Reading a nanobody interface on a Bacilli polyketide cyclase/dehydrase protein

A helical glutamine stood out in the target site, hydrogen bonding with the backbone of both CDR1 and CDR3 of the starting nanobody. The target was a protein from Bacilli annotated as polyketide cyclase/dehydrase and lipid transport, possibly a single domain of it.

Target sequence: MKFSFELKTDATLEQVWGLYEDVNKWFSWESDLEDISLESEFKTGTHGTMKLVGRPQVTFVLESVTTNKEFTNKTIIPSIGEIYFSHEISKIDDKTLVKHSVEFVPLNRKAISEDLGLVSQVFSSVPKSVFSLLEVANG

Starting nanobody: QVQLVETGGGLVQPGGSLRLSCTASGFSISGYVMTWYRQAPGKQRELVAVIYPSGDIVNYTDSVRGRFTISRDNTKNMVYLQMNSLKPEDTAVYYCNVFFSSSWGQGTQVTVSS

Co-folded model of the target and the binder:
Amino acid sequence: MKFSFELKTDATLEQVWGLYEDVNKWFSWESDLEDISLESEFKTGTHGTMKLVGRPQVTFVLESVTTNKEFTNKTIIPSIGEIYFSHEISKIDDKTLVKHSVEFVPLNRKAISEDLGLVSQVFSSVPKSVFSLLEVANG
Amino acid sequence: QVQLVETGGGLVQPGGSLRLSCTASGFSISGYVMTWYRQAPGKQRELVAVIYPSGDIVNYTDSVRGRFTISRDNTKNMVYLQMNSLKPEDTAVYYCNVFFSSSWGQGTQVTVSS
């Protein structure tokens, strides 16, 4: 089960990617971010931790990283399933398309309509984060 | 005003039981995944239990599985945590919340001590 939000920007792929690949810059577009760290470089397989205001610290893994194209981080909800946060950028005419997605994969079952509440709650902040990201990228 | 108020905590002997209640006001819980968290002194909040809107899908952290039972009453706008076979390790402040929310109540203290 996957929700997505996308916007076009005059910012370049490289300008947006520069805000993704340096996690210290995530504070500039994730306003609720209190702490972020990676155990290694920004690449596929690197583990990290993140703390948002008012939420428990979470661990994640960079499930995939493709420079100037996408990165996806994965968080596990023990005994419930996995949440994938995808960040995709692509060139469309003279603009950059930025698409952020949340995907929930339930453990040992198919997704059901009751999972909508979980996915929509996780996704609710994504559109605002995309607007903030693009504001910083253009700035 | 959106609020979640936890009650039912207290001092209890090892092996004892407590029932925690969470009363929601300012919104309906009926469409939301609800949770219980706990925070022991000097530790981070940890997930304890999860309950889906229907009440039919529940899950627990391994350390409480088989001892704790989460439930909900959507018509009363309440969530419950039945805590049986309590251990000193269960000593913490317990919070209920909407899944993935950053807004927390004051919680209710549970102390398990002989």
């Amino acid at each position: 089960m996957k929700f997505s939000f996308e916007l076009k920007t005059d910012a370049t792929l490289e300008q947006v990617w520069g805000l993704y690949e340096d996690v210290n810059k995530w504070f500039s577009w994730e306003s609720d971010l209190e702490d972020i760290s990676l155990e290694s470089e920004f690449k596929t397989g690197t583990h990290g931790t993140m703390k948002l205001v008012g939420r428990p610290q979470v661990t994640f893994v960079l499930e995939s990283v493709t420079t100037n194209k996408e990165f996806t981080n994965k968080t596990i909800i023990p005994s419930i399933g996995e949440i994938y946060f995808s960040h995709e950028i692509s060139k469309i005419d003279d603009k950059t398309l930025v698409k952020h997605s949340v995907e929930f994969v339930p453990l040992n079952r198919k997704a059901i309509s009751e999972d909508l509440g979980l996915v929509s709650q996780v996704f609710s902040s994504v559109p605002k984060s995309v607007f903030s990201l693009l504001e910083v990228a253009n700035g | 005003q959106v609020q979640l108020v936890e009650t039912g905590g207290g001092l209890v002997q090892p092996g004892g039981s407590l029932r925690l209640s969470c009363t929601a006001s300012g919104f309906s819980i009926s469409g939301y995944v609800m949770t219980w968290y706990r925070q022991a002194p000097g530790k981070q909040r940890e997930l304890v239990a999860v309950i889906y809107p229907s009440g039919d899908i529940v899950n627990y952290t391994d350390s409480v599985r088989g001892r704790f039972t989460i439930s909900r009453d959507n018509t009363k706008n309440m969530v419950y945590l039945q805590m049986n076979s309590l251990k000193p390790e269960d000593t913490a402040v317990y919070y209920c919340n909407v899944f993935f929310s950053s807004s927390w109540g004051q919680g209710t203290q549970v102390t398990v001590s002989s």

None of these binders was made or tested, and all structures and binding effects are predictions. Numbering is sequential along each chain and follows no antibody scheme.

That glutamine was target Q121. Its helix also carried the nonpolar L118 and V122, which met the binder's CDR3, and the acidic E114 and D115, which faced CDR2. All mutations below were in the binder.

1. The interaction made by the Y32L+D56S variant was predicted to gain strength over the starting design. In CDR1, leucine lay against target Q121 as tyrosine had. In CDR2, D56 had lacked a steady contact, whereas S56 hydrogen bonded to target E114. Framework Q44 lost contact with target Q57. Removing a negative charge near a glutamate may have helped, but neither mutation was tried alone. This design became the current lead.

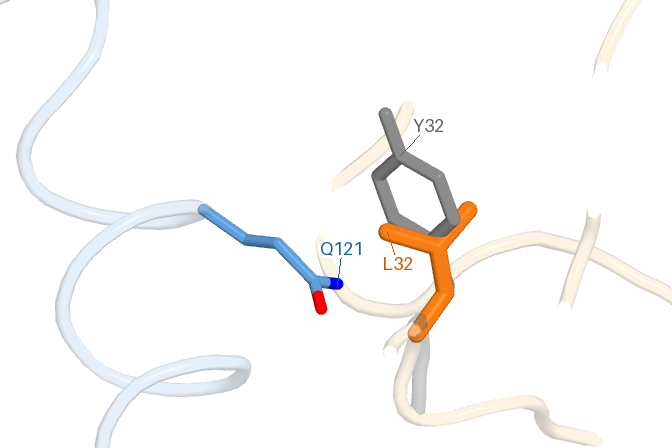
Y32L is shown beside target Q121, with the old side chain gray, the new one orange and the target blue. These views use one predicted model apiece and draw its polar contacts as dashes; the text goes by what most predictions agree on, which may be fewer bonds.

2. With V33Y, the binder was predicted to hold the target less tightly than the current lead. V33 in CDR1 had rested on target L118 and bonded through its backbone to target Q121. Tyrosine touched target G117 and L118 and hydrogen bonded to the helix backbone, but the Q121 bond disappeared, as did binder P53's contact with target E114. The larger ring may have unseated the loop.

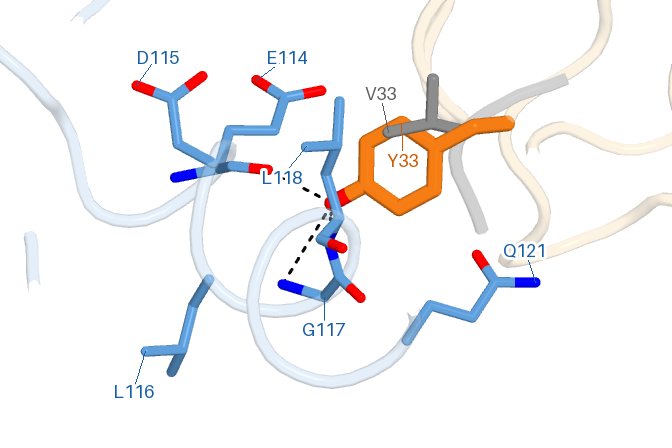
V33Y is shown with target E114, G117, L118 and Q121.

3. In this binder, I57K reduced predicted binding. Like isoleucine, lysine at this CDR2 position lay against target R109 and I112, but it put a positive charge close to the arginine. Binder S56 also lost its bond to target E114. Charge repulsion was a plausible cause.

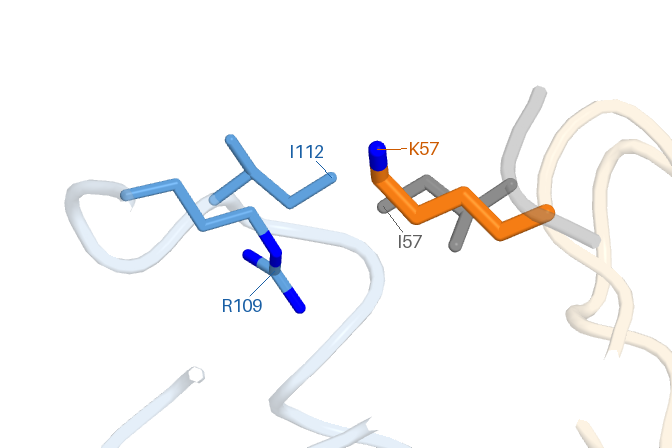
I57K is shown with target R109 and I112.

4. Against the current lead, Y52R+F99L was expected to lose heavily on binding. Y52 in CDR2 had hydrogen bonded to target R109 and D115 and covered E114, D115 and L118. F99 in CDR3 had sat on target I77, L118 and V122. The variant could not be placed reliably, so its contacts were unknown. Losing both aromatic rings may have removed too much packing.

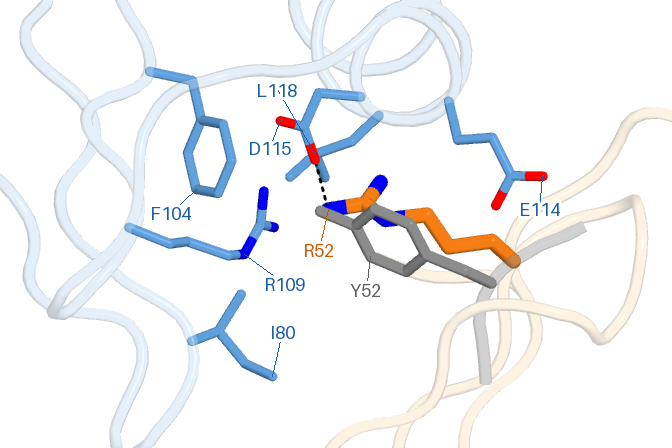
Y52R is shown with target R109, E114, D115 and L118.

5. The modelled interaction of the V33Y+P53Y variant lost a great deal of strength against the current lead. Tyrosines replaced compact CDR1 and CDR2 residues that had touched target L118 and E114, respectively. No dependable binding arrangement emerged, so crowding against the helix was only a possible explanation.

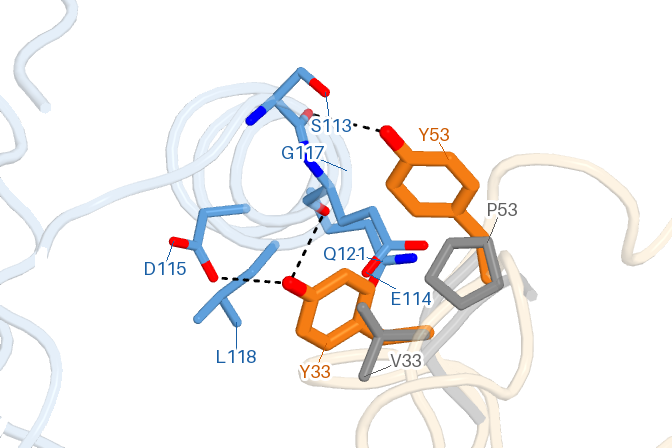
V33Y+P53Y is shown with target E114, G117, L118 and Q121.

6. With Y52L, the binder appeared in the prediction to bind less tightly. Leucine still touched target E114, but gave up the packing on D115 and L118 and the hydrogen bonds to R109 and D115. Binder S56 lost its bond to target E114 too. Tyrosine's longer reach and hydroxyl probably suited this boundary between charged and nonpolar surface.

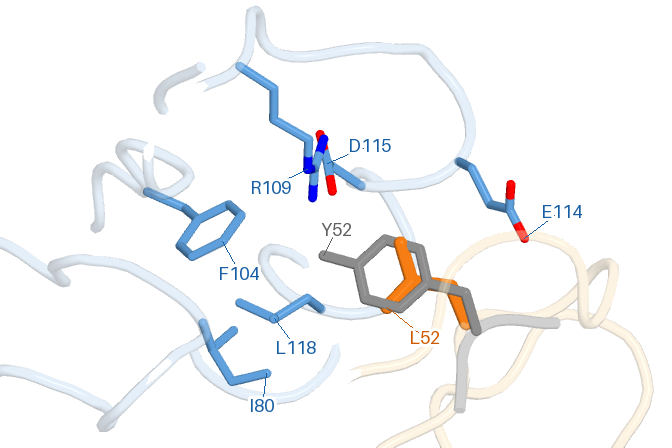
Y52L is shown with target R109, E114, D115 and L118.

7. In this binder, L32Y+F100G sharply reduced computed binding. F100 in CDR3 had leaned on target R55, Q121 and V122, and glycine kept only the backbone bond to R55. The restored Y32 merely grazed target Q121. Binder V33 and Y52 both lost contact with target L118, and V33 lost its bond to target Q121. Removing the ring at 100 may have loosened the neighboring loops, although that mutation was not isolated.

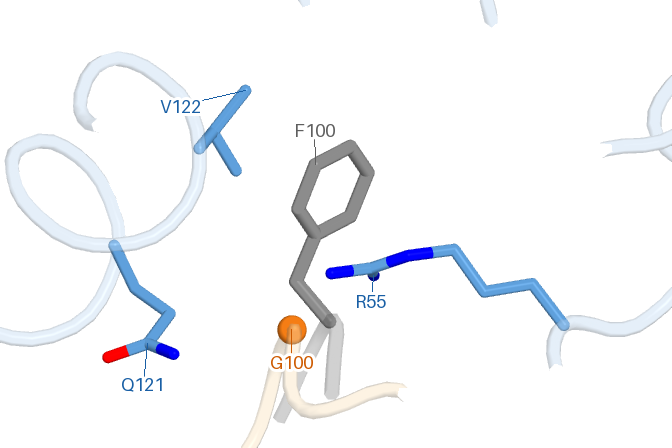
F100G is shown with target R55, Q121 and V122.

8. Against the current lead, L32Y+P53I+F100W+S101T was predicted to win on binding. W100 gave up the backbone bond to target R55 and the contact with Q121, but still touched R55 and V122 and reached the nonpolar strand residues I77, I83 and F85. Y32 lay against target Q121 as leucine had, I53 traded contact with target E114 for a light brush with G117, and T101, like serine, only skimmed target G54 and R55. Elsewhere, binder V33 gained packing on target Q121, binder S54 lost its backbone bond to target E114, and binder F99 left target V122. Tryptophan's reach was an appealing explanation, but this design could not separate the mutations. All four were carried forward.

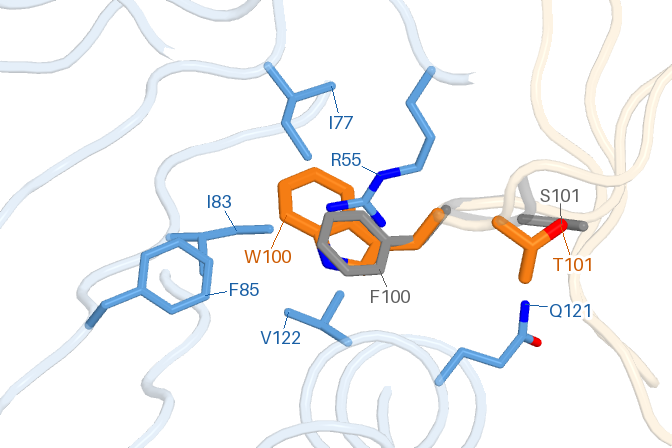
F100W+S101T is shown with target R55, I77, I83, F85 and V122.

9. The interaction made by the F99W+S102E variant lost predicted strength against the new lead. In CDR3, W99 kept phenylalanine's contacts, adding packing on target Q121 and V122 and a bond to the backbone of target L118. E102 touched target V53 as well as G54, but sat near the like charge of target D32. Binder S54 lost its bond to target E114, and binder I57 left target I112. Either repulsion or excess bulk could have outweighed the added contacts.

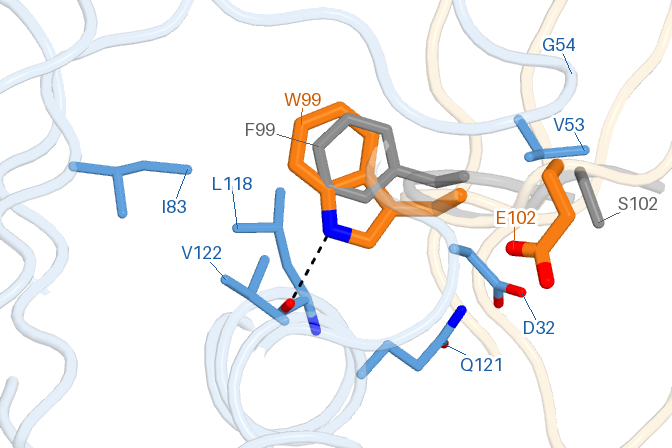
F99W+S102E is shown with target D32, V53, G54, L118, Q121 and V122.

10. With Y32N, the binder was expected to bind less tightly. Tyrosine had lain against target Q121, which the small, polar asparagine scarcely reached. This CDR1 position seemed to need enough bulk to cover the glutamine, as tyrosine and leucine both could.

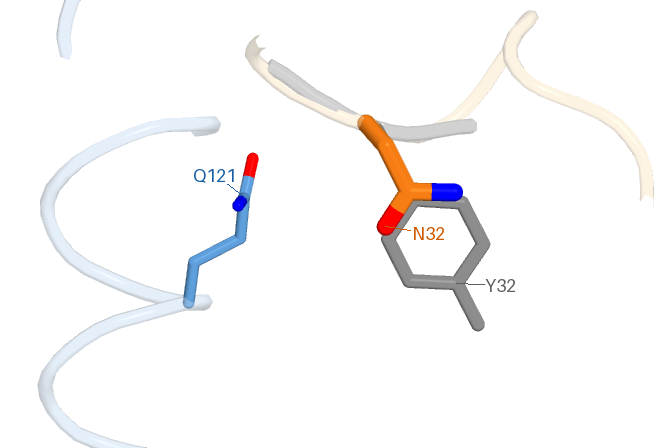
Y32N is shown with target Q121.

11. In this binder, Y32L+S54Y reduced modelled binding. Leucine preserved the contact with target Q121, and binder V33 gained one with target G117. In CDR2, serine's side-chain hydrogen bond to target E114 gave way to tyrosine packing and a backbone bond. A short hydroxyl may have suited the carboxylate better, though the effects of the two mutations could not be separated.

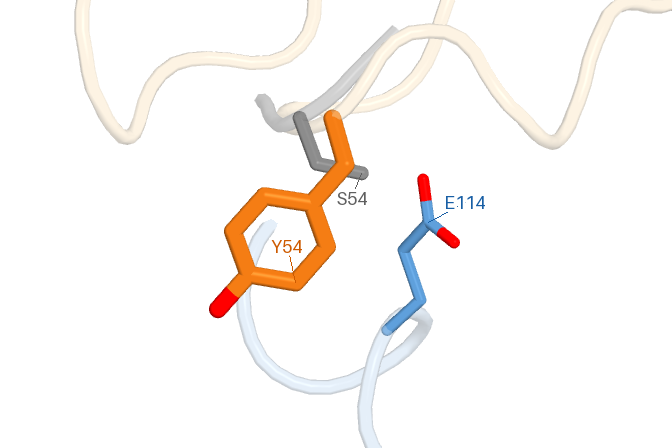
S54Y is shown with target E114.

12. Against the current lead, I57M was computed to win on binding. Methionine kept isoleucine's contacts with target I112 and E114 and also reached R109. Binder V33 gained contact with target G117, S54 regained its backbone bond to target E114, and N59 bonded to the backbone of target S79, although Y52 let go of target D115. A flexible, neutral chain probably fitted alongside the arginine without lysine's charge penalty. This design became the current lead.

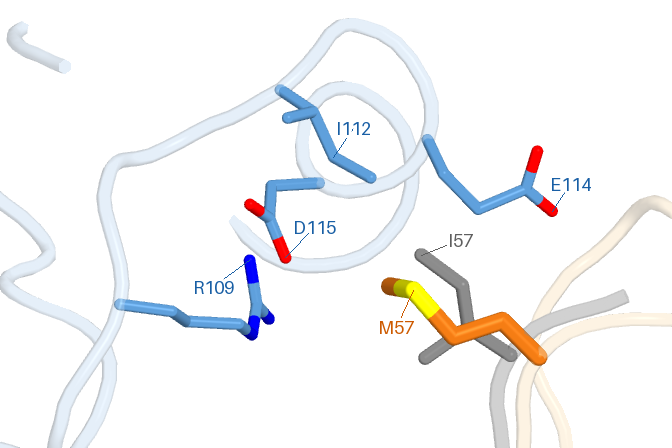
I57M is shown with target R109, I112, E114 and D115.

13. The interaction made by the W100Y variant was predicted to lose strength against the current lead. Tyrosine touched target R55 and V122 and recovered the backbone bond to R55, but no longer reached I77, I83 or F85. This single mutation supported the inference that tryptophan's nonpolar packing was worth more than that bond.

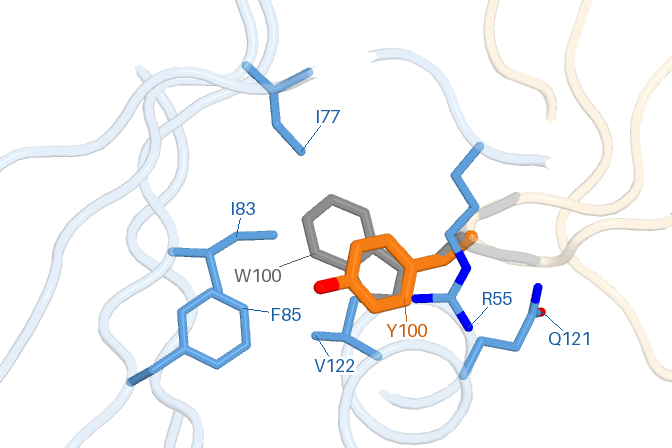
W100Y is shown with target R55, I77, I83, F85 and V122.

14. With V58T, the binder was expected to bind about as tightly as before. Neither side chain at this CDR2 position made a lasting target contact. Binder D62 gained a hydrogen bond to target S79 as binder N59 lost one, perhaps an even trade. The current lead kept valine.

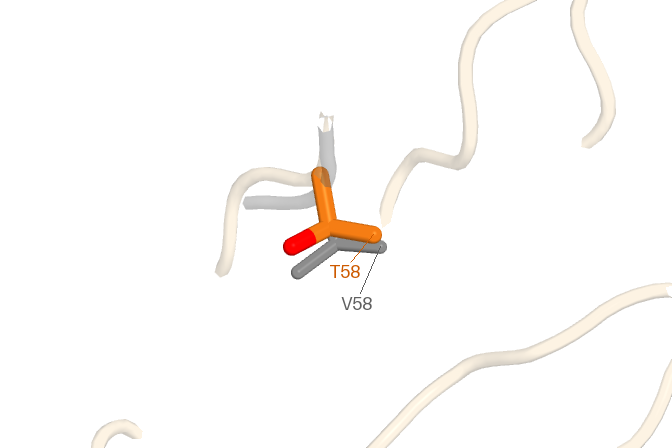
V58T is shown with no target residue close enough to draw.

15. In this binder, F99Q+W100L greatly reduced predicted binding. Q99 kept target I77 but lost L118 and Q121, while L100 left tryptophan's patch for target T59, T75 and P78. The nanobody shifted, bringing its V2, F27 and Y32 onto target P56 and pulling its V33 off the helix. Together, the CDR3 aromatics had probably anchored its orientation.

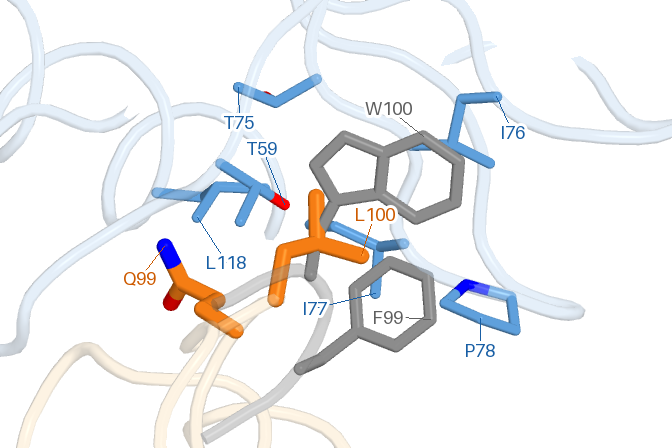
F99Q+W100L is shown with the old binder laid onto the new pose, beside target T59, T75, I77, P78 and L118.

The best design overall was design 12, which differed from the start by P53I+D56S+I57M+F100W+S101T and was predicted to bind far better.

Final nanobody: QVQLVETGGGLVQPGGSLRLSCTASGFSISGYVMTWYRQAPGKQRELVAVIYISGSMVNYTDSVRGRFTISRDNTKNMVYLQMNSLKPEDTAVYYCNVFWTSSWGQGTQVTVSS

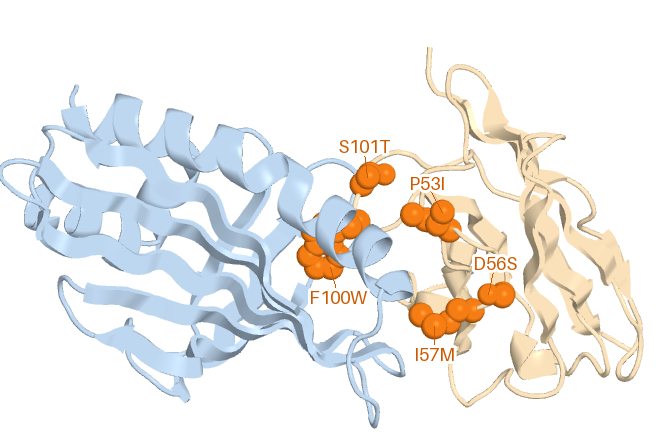
The final complex is shown with the target pale blue, the binder pale orange and the side chains changed from the start as orange spheres.

Against this target, the predictions favored an aromatic pair in CDR3: F99 on target I77 and L118, and W100 reaching target I77, I83, F85 and V122. In CDR1 they favored a substantial side chain at 32 and a compact V33, whose backbone, like that of F99, bonded to target Q121. In CDR2 they favored Y52 over target E114 and L118, neutral methionine at 57 beside target R109 and, less certainly, serines at 54 and 56 near target E114. They disfavored like charges near target R109 or D32, tyrosine at binder position 33, and designs that stripped the rings from binder positions 52, 99 or 100.